# Mutating an antibody Fv against sporulation protein YabP

The target is sporulation protein YabP from Carboxydocella, possibly a single domain of it.

Target sequence: MESKKTVTGQRLEVLNREEVIITGVEHVDSFDEQVISLKTNLGNLILKGEGLNITQLNMEEGKLVVQGYLYSLTYAETKGGKSKGIFDKLLK

Starting Fv: VH: QVQLQESGPGLVAPSQSLSITCTVSGFSLTKYLINWVRQPPGKGLEWLGMIITDGLANYNSALKSRLSISKDNSKSQVFLKMNSLHTDDTARYYCARNLNGYLEYWGQGTTLTVSS VL: DIVLTQSPASLSASVGETVTITCRASGNIRGRLAWYQQKQGKSPQLLVYSASTLADGVPSRFSGSGSGTQYSLKINSLQPEDFGSYYCQHYWGLSPTFGGGTKLEIK

A model of the two together, with the target as the first chain:
Amino acid sequence: MESKKTVTGQRLEVLNREEVIITGVEHVDSFDEQVISLKTNLGNLILKGEGLNITQLNMEEGKLVVQGYLYSLTYAETKGGKSKGIFDKLLK
Amino acid sequence: QVQLQESGPGLVAPSQSLSITCTVSGFSLTKYLINWVRQPPGKGLEWLGMIITDGLANYNSALKSRLSISKDNSKSQVFLKMNSLHTDDTARYYCARNLNGYLEYWGQGTTLTVSS
Amino acid sequence: DIVLTQSPASLSASVGETVTITCRASGNIRGRLAWYQQKQGKSPQLLVYSASTLADGVPSRFSGSGSGTQYSLKINSLQPEDFGSYYCQHYWGLSPTFGGGTKLEIK
């Protein structure tokens, strides 16, 4: 068997702040036009912006495409449980 | 070859619930997004909602309280459910494959009539 | 939600004429606009995406243009198969909407 089962990396591409392409995506936790919350192979990732929408999600490749206007892209630390309240406020 | 085909009950009484099935072939529901659109007789197109590959769904805000979209990847099927039907829900219902936000392939649609 | 105002609502034209259909958005949709053709009794078919890109197999007599809030579809040299209804649709954000449609009838 010759599969590329494990990709240890992650790629983030931001095109004109209007399109974001992410590999290594494991799960979309939630999304709306302002906030998209993801689980990735390198930790949790939060995208904030306006007019955000998921326009591609290929779970076999772990590839996500988001369109809209990007304000920020943040790796969020959730270890220790204390960050839950911070996440709730960020996702507001 | 990409195909989508809707099937539903045809005729339903008011206040009852609707379930329409979209069966797809030629592509995998683990790779592509599916949208639902309806068209009342003699009227225009109305977007109902979308399901992403993970199974999360987003809905038309005016209809959100009555809609549910789900899928079964192993059967290549997407389901649209609508509660508390009104005669205004009479329409042709379509599923369509979404790529990059626009709808590249459409099913033939299935007609729902809501009548007493 | 962004509202698309499509005009005219109906249009009569002869084979060989050139027609233009407009779509005005209530807010900036940044070129995220598609056009669909729907022939009588059939499903919609994609004609144009990203405001100006023709979908595969669409004849070059169709062209889309516009930016910001103003968009148009032009059909040069109308053919008998071009009669039907046309819809614009935006896909900015999570609430995509359609224009009200334009019915193109043979004169």
């Amino acid at each position: 068997m010759e599969s590329k089962k494990t990709v240890t990396g992650q790629r983030l591409e931001v095109l004109n702040r209007e399109e974001v392409i992410i590999t290594g995506v494991e799960h979309v936790d939630s999304f709306d036009e302002q906030v998209i919350s993801l689980k990735t192979n390198l930790g949790n990732l939060i995208l904030k912006g306006e007019g955000l929408n998921i326009t591609q999600l290929n779970m076999e490749e772990g590839k996500l495409v988001v369109q809209g206007y990007l304000y920020s892209l943040t790796y969020a630390e959730t270890k220790g449980g204390k960050s839950k309240g911070i996440f709730d406020k960020l996702l507001k | 070859q990409v195909q989508l085909q809707e099937s539903g009950p045809g005729l339903v009484a008011p206040s009852q619930s609707l379930s329409i099935t979209c069966t797809v072939s030629g592509f995998s529901l683990t790779k592509y997004l599916i949208n639902w659109v309806r068209q009342p007789p003699g009227k225009g197109l109305e977007w109902l909602g979308m399901i992403i590959t993970d199974g999360l769904a987003n809905y038309n805000s005016a209809l959100k309280s009555r809609l549910s979209i789900s899928k079964d990847n192993s059967k290549s099927q997407v389901f649209l459910k609508m509660n508390s039907l009104h005669t205004d829900d009479t329409a042709r219902y379509y599923c369509a494959r979404n790529l990059n936000g626009y709808l590249e392939y459409w099913g033939q649609g299935t007609t729902l009539t809501v009548s007493s | 939600d962004i509202v698309l105002t499509q005009s005219p609502a109906s249009l009569s034209a002869s084979v060989g004429e050139t027609v233009t259909i407009t779509c005005r958005a209530s807010g900036n949709i940044r070129g995220r606009l598609a056009w669909y053709q729907q022939k009588q009794g059939k499903s919609p078919q994609l004609l144009v995406y990203s405001a100006s890109t023709l979908a595969d197999g669409v004849p070059s007599r169709f062209s889309g243009s516009g930016s910001g809030t103003q968009y148009s579809l032009k059909i040069n040299s109308l053919q008998p198969e071009d009669f039907g209804s046309y819809y614009c649709q935006h896909y900015w954000g999570l609430s995509p909407t359609f224009g009200g449609g334009t019915k193109l009838e043979i004169k």

All structures and outcomes here are computed, and none is measured. H: and L: mark the binder's heavy and light chains, target residues have no prefix, and numbering is sequential along each chain.

The starting design sits across several target strands. CDR-H2 covers V28, F31 and L57, CDR-H1 reaches M59 and E60, and CDR-H3 meets T55 and Q56. On the light chain, L:R30 forms a salt bridge with E50, and CDR-L3 lies against G51 and F31–E33. Each variant is compared with the baseline, the best design so far.

## 1. H:D54L + H:L56M

H:D54 hydrogen-bonds to H27 and the V28 backbone and touches L57, while H:L56 rests on V28 and F31. The variant ranks about level, and the baseline stays. H:L54 lies against H27, V28, L57 and M59, and H:M56 keeps only F31. New nonpolar contact may offset the lost hydrogen bonds.

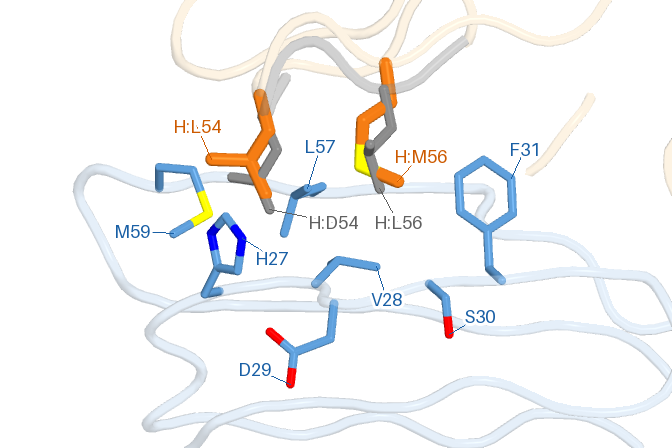
H:D54L + H:L56M beside H27, V28, F31, L57 and M59, with old side chains gray, new ones orange and target residues blue. Throughout, dashed lines are the polar contacts of just the one model drawn; some don't hold up in repeat predictions, and the text doesn't count them.

## 2. L:Y91V

L:Y91 only grazes Q67. With valine, the modelled interaction gets stronger, and this becomes the baseline. L:V91 makes no lasting target contact, so any benefit is probably indirect, perhaps from relieved crowding.

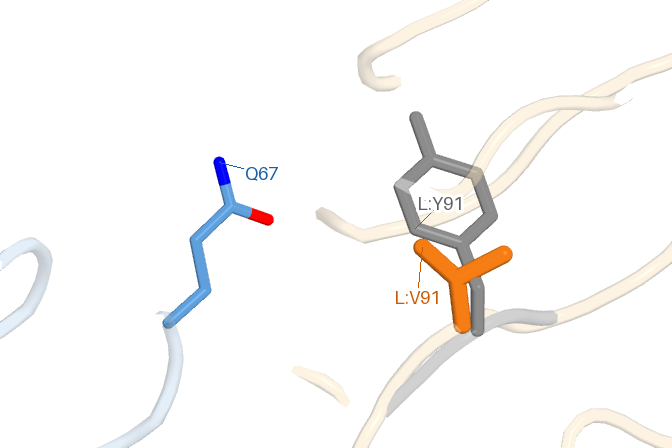
L:Y91V near Q67.

## 3. H:T30G + H:L56M

H:T30 hydrogen-bonds to E60 and, backbone to backbone, to M59. H:L56 covers V28 and F31. The pair comes out behind in the prediction and is dropped. H:G30 retains only the M59 bond, though H:S28 picks up E60, and H:M56 trades V28 for S30. Glycine may loosen CDR-H1, but neither mutation is isolated.

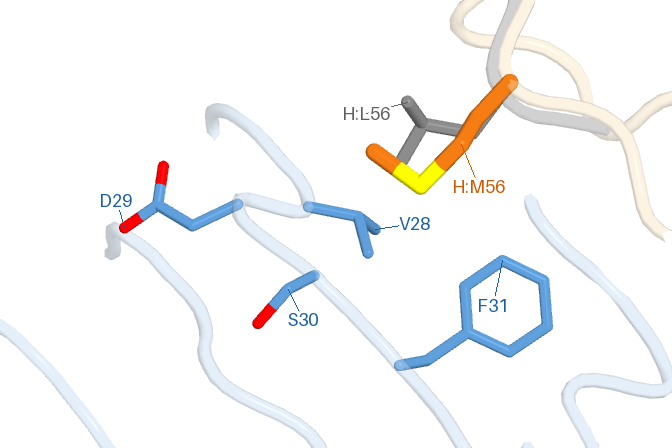
H:L56M beside V28, S30 and F31.

## 4. H:N100A + L:L94Q

H:N100 hydrogen-bonds to Q56. L:L94 contacts F31, D32, E33 and N53, with a backbone hydrogen bond to E33. The ranking hardly moves, so neither mutation is kept. H:A100 just brushes T55 and Q67, while L:Q94 stays on F31–E33 and bonds to the L52 backbone. The Q56 bond seems dispensable or compensated.

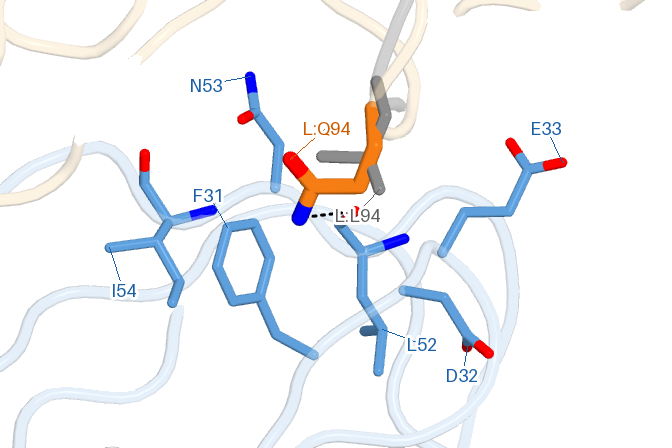
L:L94Q among F31, D32, E33, L52 and N53.

## 5. H:D54Y

In the baseline, H:D54 bonds to the V28 backbone and touches L57 and M59. Tyrosine ranks worse and is discarded. H:Y54 has no stable contact, H:M50 loses F31, and H:I52 loses V28. Since leucine was tolerated in variant 1, the likely trouble is fitting a bulky ring here.

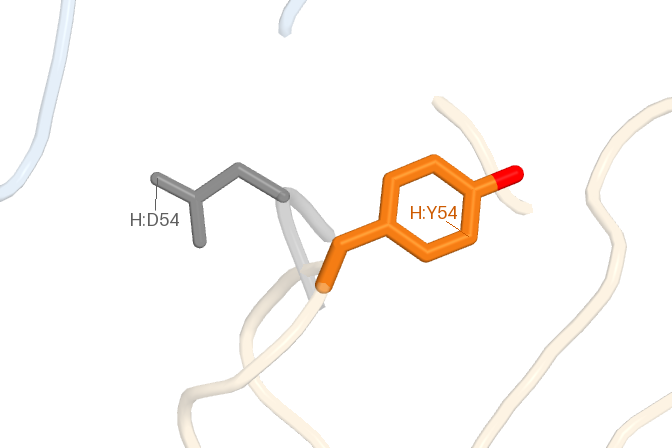
H:D54Y, with the old binder superposed on the new pose and no target residue close enough to draw.

## 6. H:E104D + L:G93S

H:E104 makes no regular target contact, while the L:G93 backbone hydrogen-bonds to N53 and the G51 backbone. The modelled interaction gets much weaker, and the baseline holds. H:D104 remains off the target. L:S93 touches G51 and bonds to E33, but both original bonds disappear. Such a close backbone approach may need glycine, although an indirect effect of H:E104D is possible.

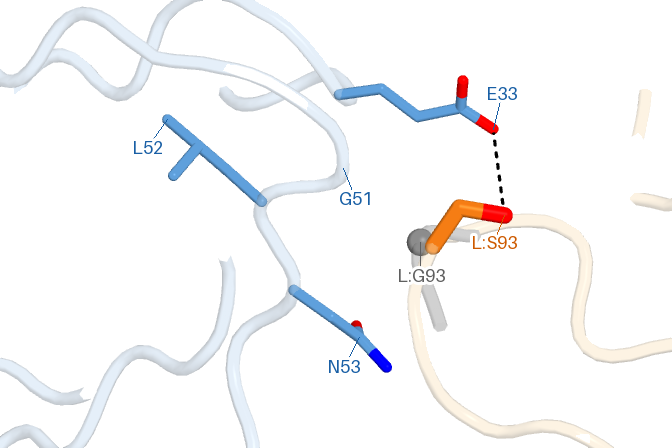
L:G93S beside E33, G51, L52 and N53.

## 7. H:T53N + H:L56Y

H:T53 bonds to the L57 backbone and touches L57 and M59, and H:L56 sits on V28 and F31. This variant falls far behind in the prediction and is set aside. H:N53 keeps its neighbours but loses the bond. H:Y56 leaves V28 for S30 and bonds to the F31 backbone. H:M50, H:I52 and H:D54 also lose contacts, suggesting that the pair disturbs CDR-H2 as a whole.

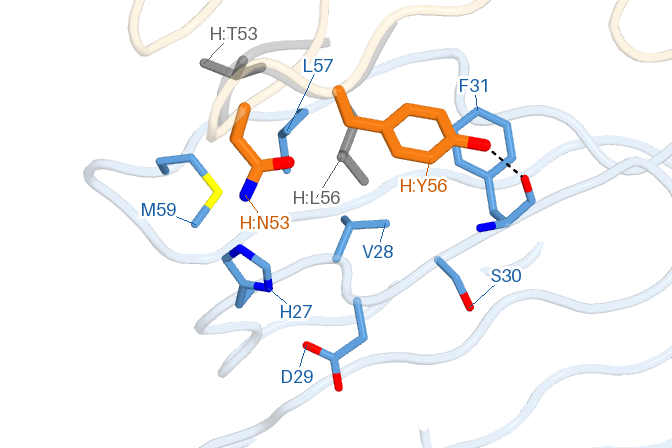
H:L56Y and H:T53N near V28, S30, F31, L57 and M59.

## 8. H:N100K + L:L94S

H:N100 again starts bonded to Q56, and L:L94 against F31–E33 and N53. The combination ranks better and becomes the baseline. H:K100 only skims T55 and Q67, L:S94 lightly touches E33 and L52, and H:L56 gains S30. These sparse contacts do not explain the gain. Lysine might complement the acidic residues of this face, but no salt bridge appears.

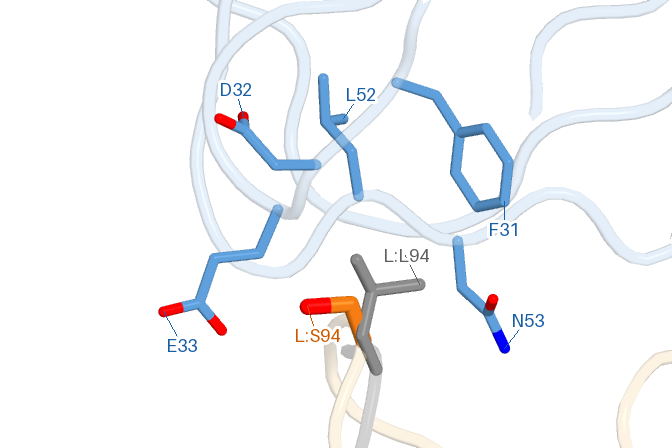
L:L94S near F31, E33, L52 and N53.

## 9. H:T53N + H:L99F

H:T53 holds L57 and M59 as before, and H:L99 has no consistent contact in this baseline. The pair comes out ahead in the prediction, and both mutations are carried forward. H:N53 now meets H27 and bonds to the V28 backbone, which H:D54 releases. H:F99 stays off the target, while H:L33 shifts from T55 to Q56 and L:S94 gains F31.

The binder appears to settle slightly differently, though neither mutation can take sole credit. H:T53N is evidently acceptable in this setting, which casts suspicion on H:L56Y in variant 7.

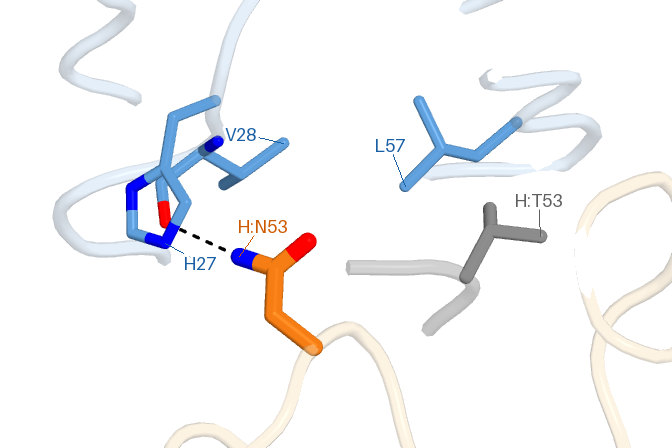
H:T53N beside H27, V28 and L57, with the old binder superposed on the new pose.

## 10. H:Y32F

H:Y32 makes only glancing contact with L57. The modelled interaction is essentially unchanged, and tyrosine stays. H:F32 grazes L57 in the same way, so the hydroxyl probably contributes little.

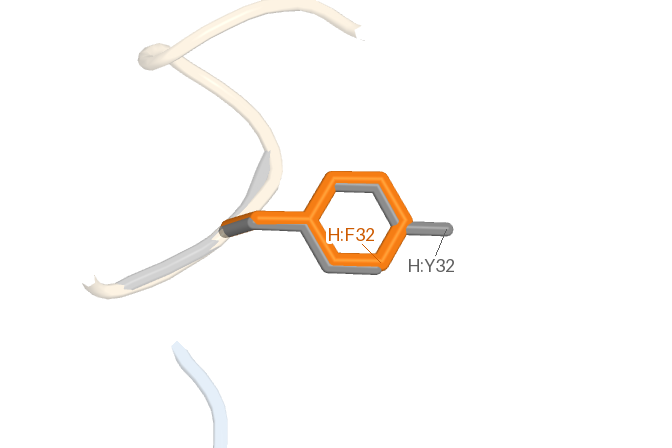
H:Y32F, with no target residue near enough to draw.

## 11. H:N58Y + L:R32S

H:N58 leans on F31, while L:R32 bonds to the E18 backbone and lies against Q67. The variant ranks far worse and is not kept. H:Y58 still touches F31, but L:S32 loses the target and L:R30 loses Y69. Serine is probably too short to replace arginine, although the new tyrosine may share the blame.

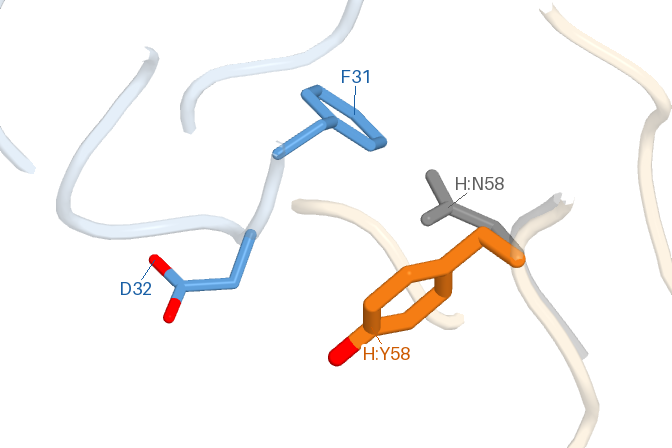
H:N58Y beside F31 and D32.

## 12. H:I34V + L:T53N

Neither H:I34 nor L:T53 is in steady contact with the target. The prediction comes out about even, leaving the baseline in place. Neither replacement reaches the target, which probably explains the indifference.

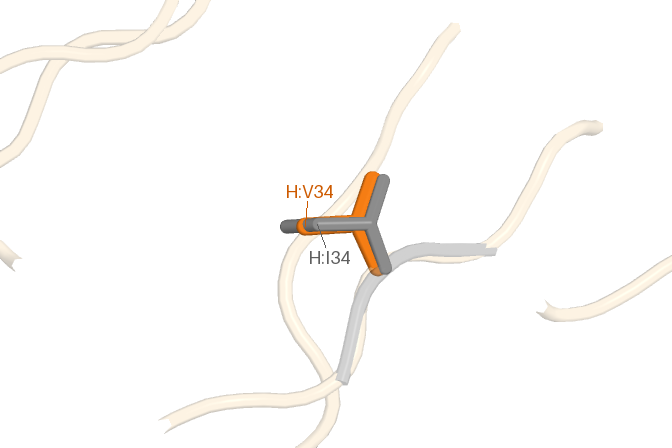
H:I34V, with no target residue within drawing range.

## 13. H:L33Q

H:L33 nestles against I54, Q56 and L57. With glutamine, the modelled interaction gets weaker, so leucine stays. H:Q33 keeps L57 and bonds to its backbone, but gives up I54 and Q56. One polar bond seems a poor exchange for covering this largely nonpolar patch.

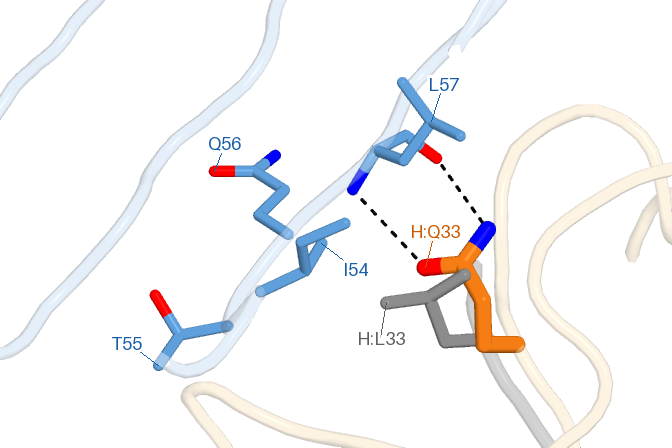
H:L33Q along I54, T55, Q56 and L57.

## 14. H:L33I + H:N98A

H:L33 spans I54, Q56 and L57, and H:N98 brushes T55. The pair ranks worse and is dropped. H:I33 keeps I54 and Q56 but misses L57, and H:A98 loses touch with the target. Leucine's shape may matter as well as its hydrophobicity, though H:N98A could contribute.

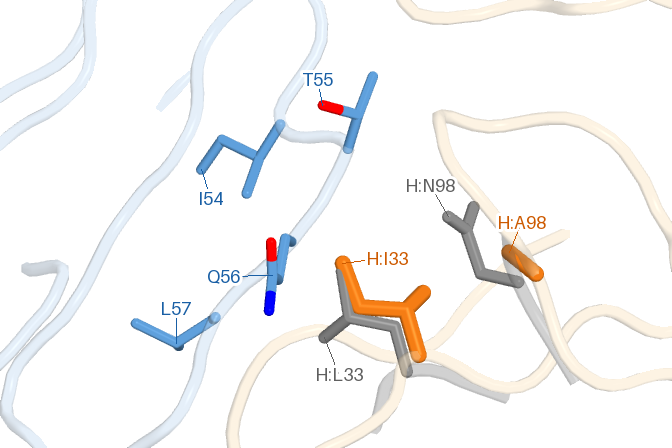
H:L33I + H:N98A near I54, T55, Q56 and L57.

## 15. H:L56P + H:K100A

H:L56 now rests on V28 and S30, and H:K100 skims T55 and Q67. The prediction puts this variant far behind, and the baseline stands. H:P56 keeps V28 and swaps S30 for D29, while H:A100 touches what lysine did. Proline may strain CDR-H2, but the lost positive charge could also matter.

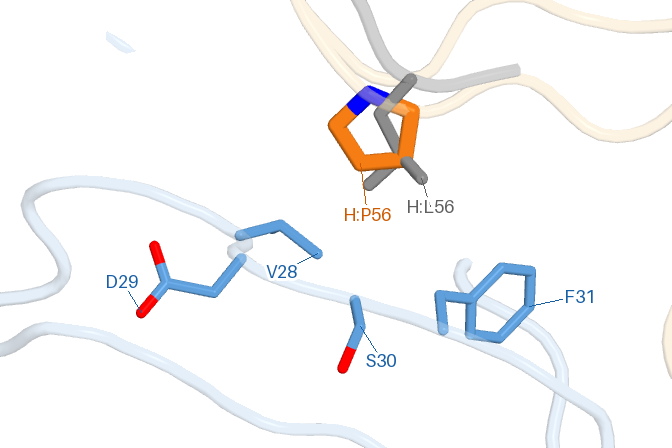
H:L56P beside V28, D29, S30 and F31.

## 16. H:I52V

H:I52 sits among V28, F31 and I54. Valine ranks about the same and is not adopted. H:V52 keeps V28 and F31 but no longer reaches I54, suggesting that this last contact is minor.

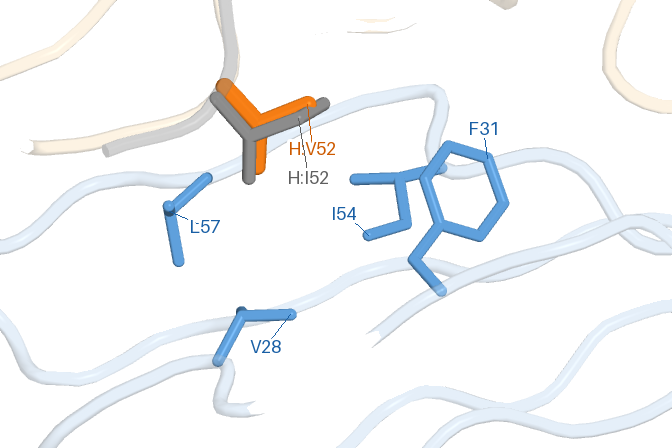
H:I52V among V28, F31, I54 and L57.

## 17. L:V91A

L:V91 lightly touches N53 in this baseline. Alanine leaves the modelled interaction much as it was, so valine remains. L:A91 grazes N53 too. This fits the idea that variant 2 benefits from removing tyrosine rather than from anything specific to valine.

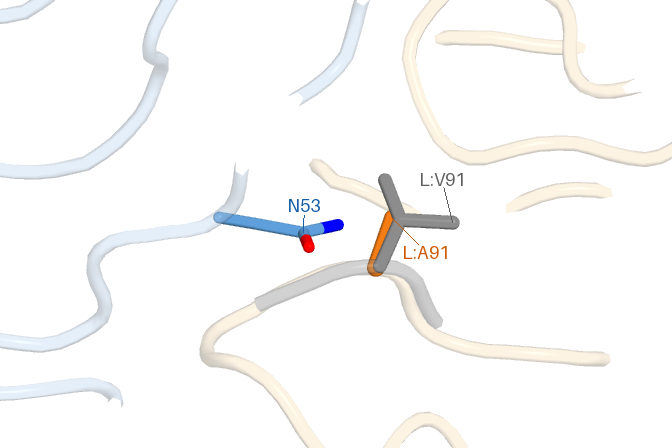
L:V91A near N53.

## The final design and what the target wants

The best design is variant 9, carrying H:T53N + H:L99F + H:N100K + L:Y91V + L:L94S. It ranks far better than the start, and its interface is predicted with confidence.

Final Fv: VH: QVQLQESGPGLVAPSQSLSITCTVSGFSLTKYLINWVRQPPGKGLEWLGMIINDGLANYNSALKSRLSISKDNSKSQVFLKMNSLHTDDTARYYCARNFKGYLEYWGQGTTLTVSS VL: DIVLTQSPASLSASVGETVTITCRASGNIRGRLAWYQQKQGKSPQLLVYSASTLADGVPSRFSGSGSGTQYSLKINSLQPEDFGSYYCQHVWGSSPTFGGGTKLEIK

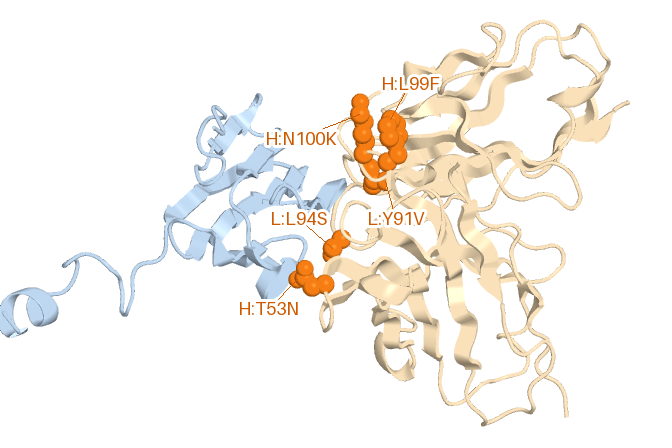
The whole final complex, with the target pale blue, the binder pale orange and side chains that differ from the start as orange spheres.

The predictions favor aliphatic side chains over the target's V28, F31, I54 and L57. Leucine suits H:33, isoleucine or valine suits H:52, and leucine is the best-supported choice at H:56.

Polar contacts surround that patch. H:T30 and H:K31 hold E60 by a hydrogen bond and a salt bridge, and H:N53 bonds to the V28 backbone. Long, basic L:R30 and L:R32 reach E50 and the E18 backbone. L:W92 covers E50, G51 and G68, while L:G93 bonds to the G51 backbone. A small residue is favored at L:91. Serine at L:94, phenylalanine at H:99 and lysine at H:100 have support only from paired mutations.

The clearest things to avoid are glutamine at H:33 and tyrosine at H:54 or L:91. With less certainty, because each comes paired, the predictions also disfavor tyrosine or proline at H:56, glycine at H:30, serine at L:93 and shortening L:R32.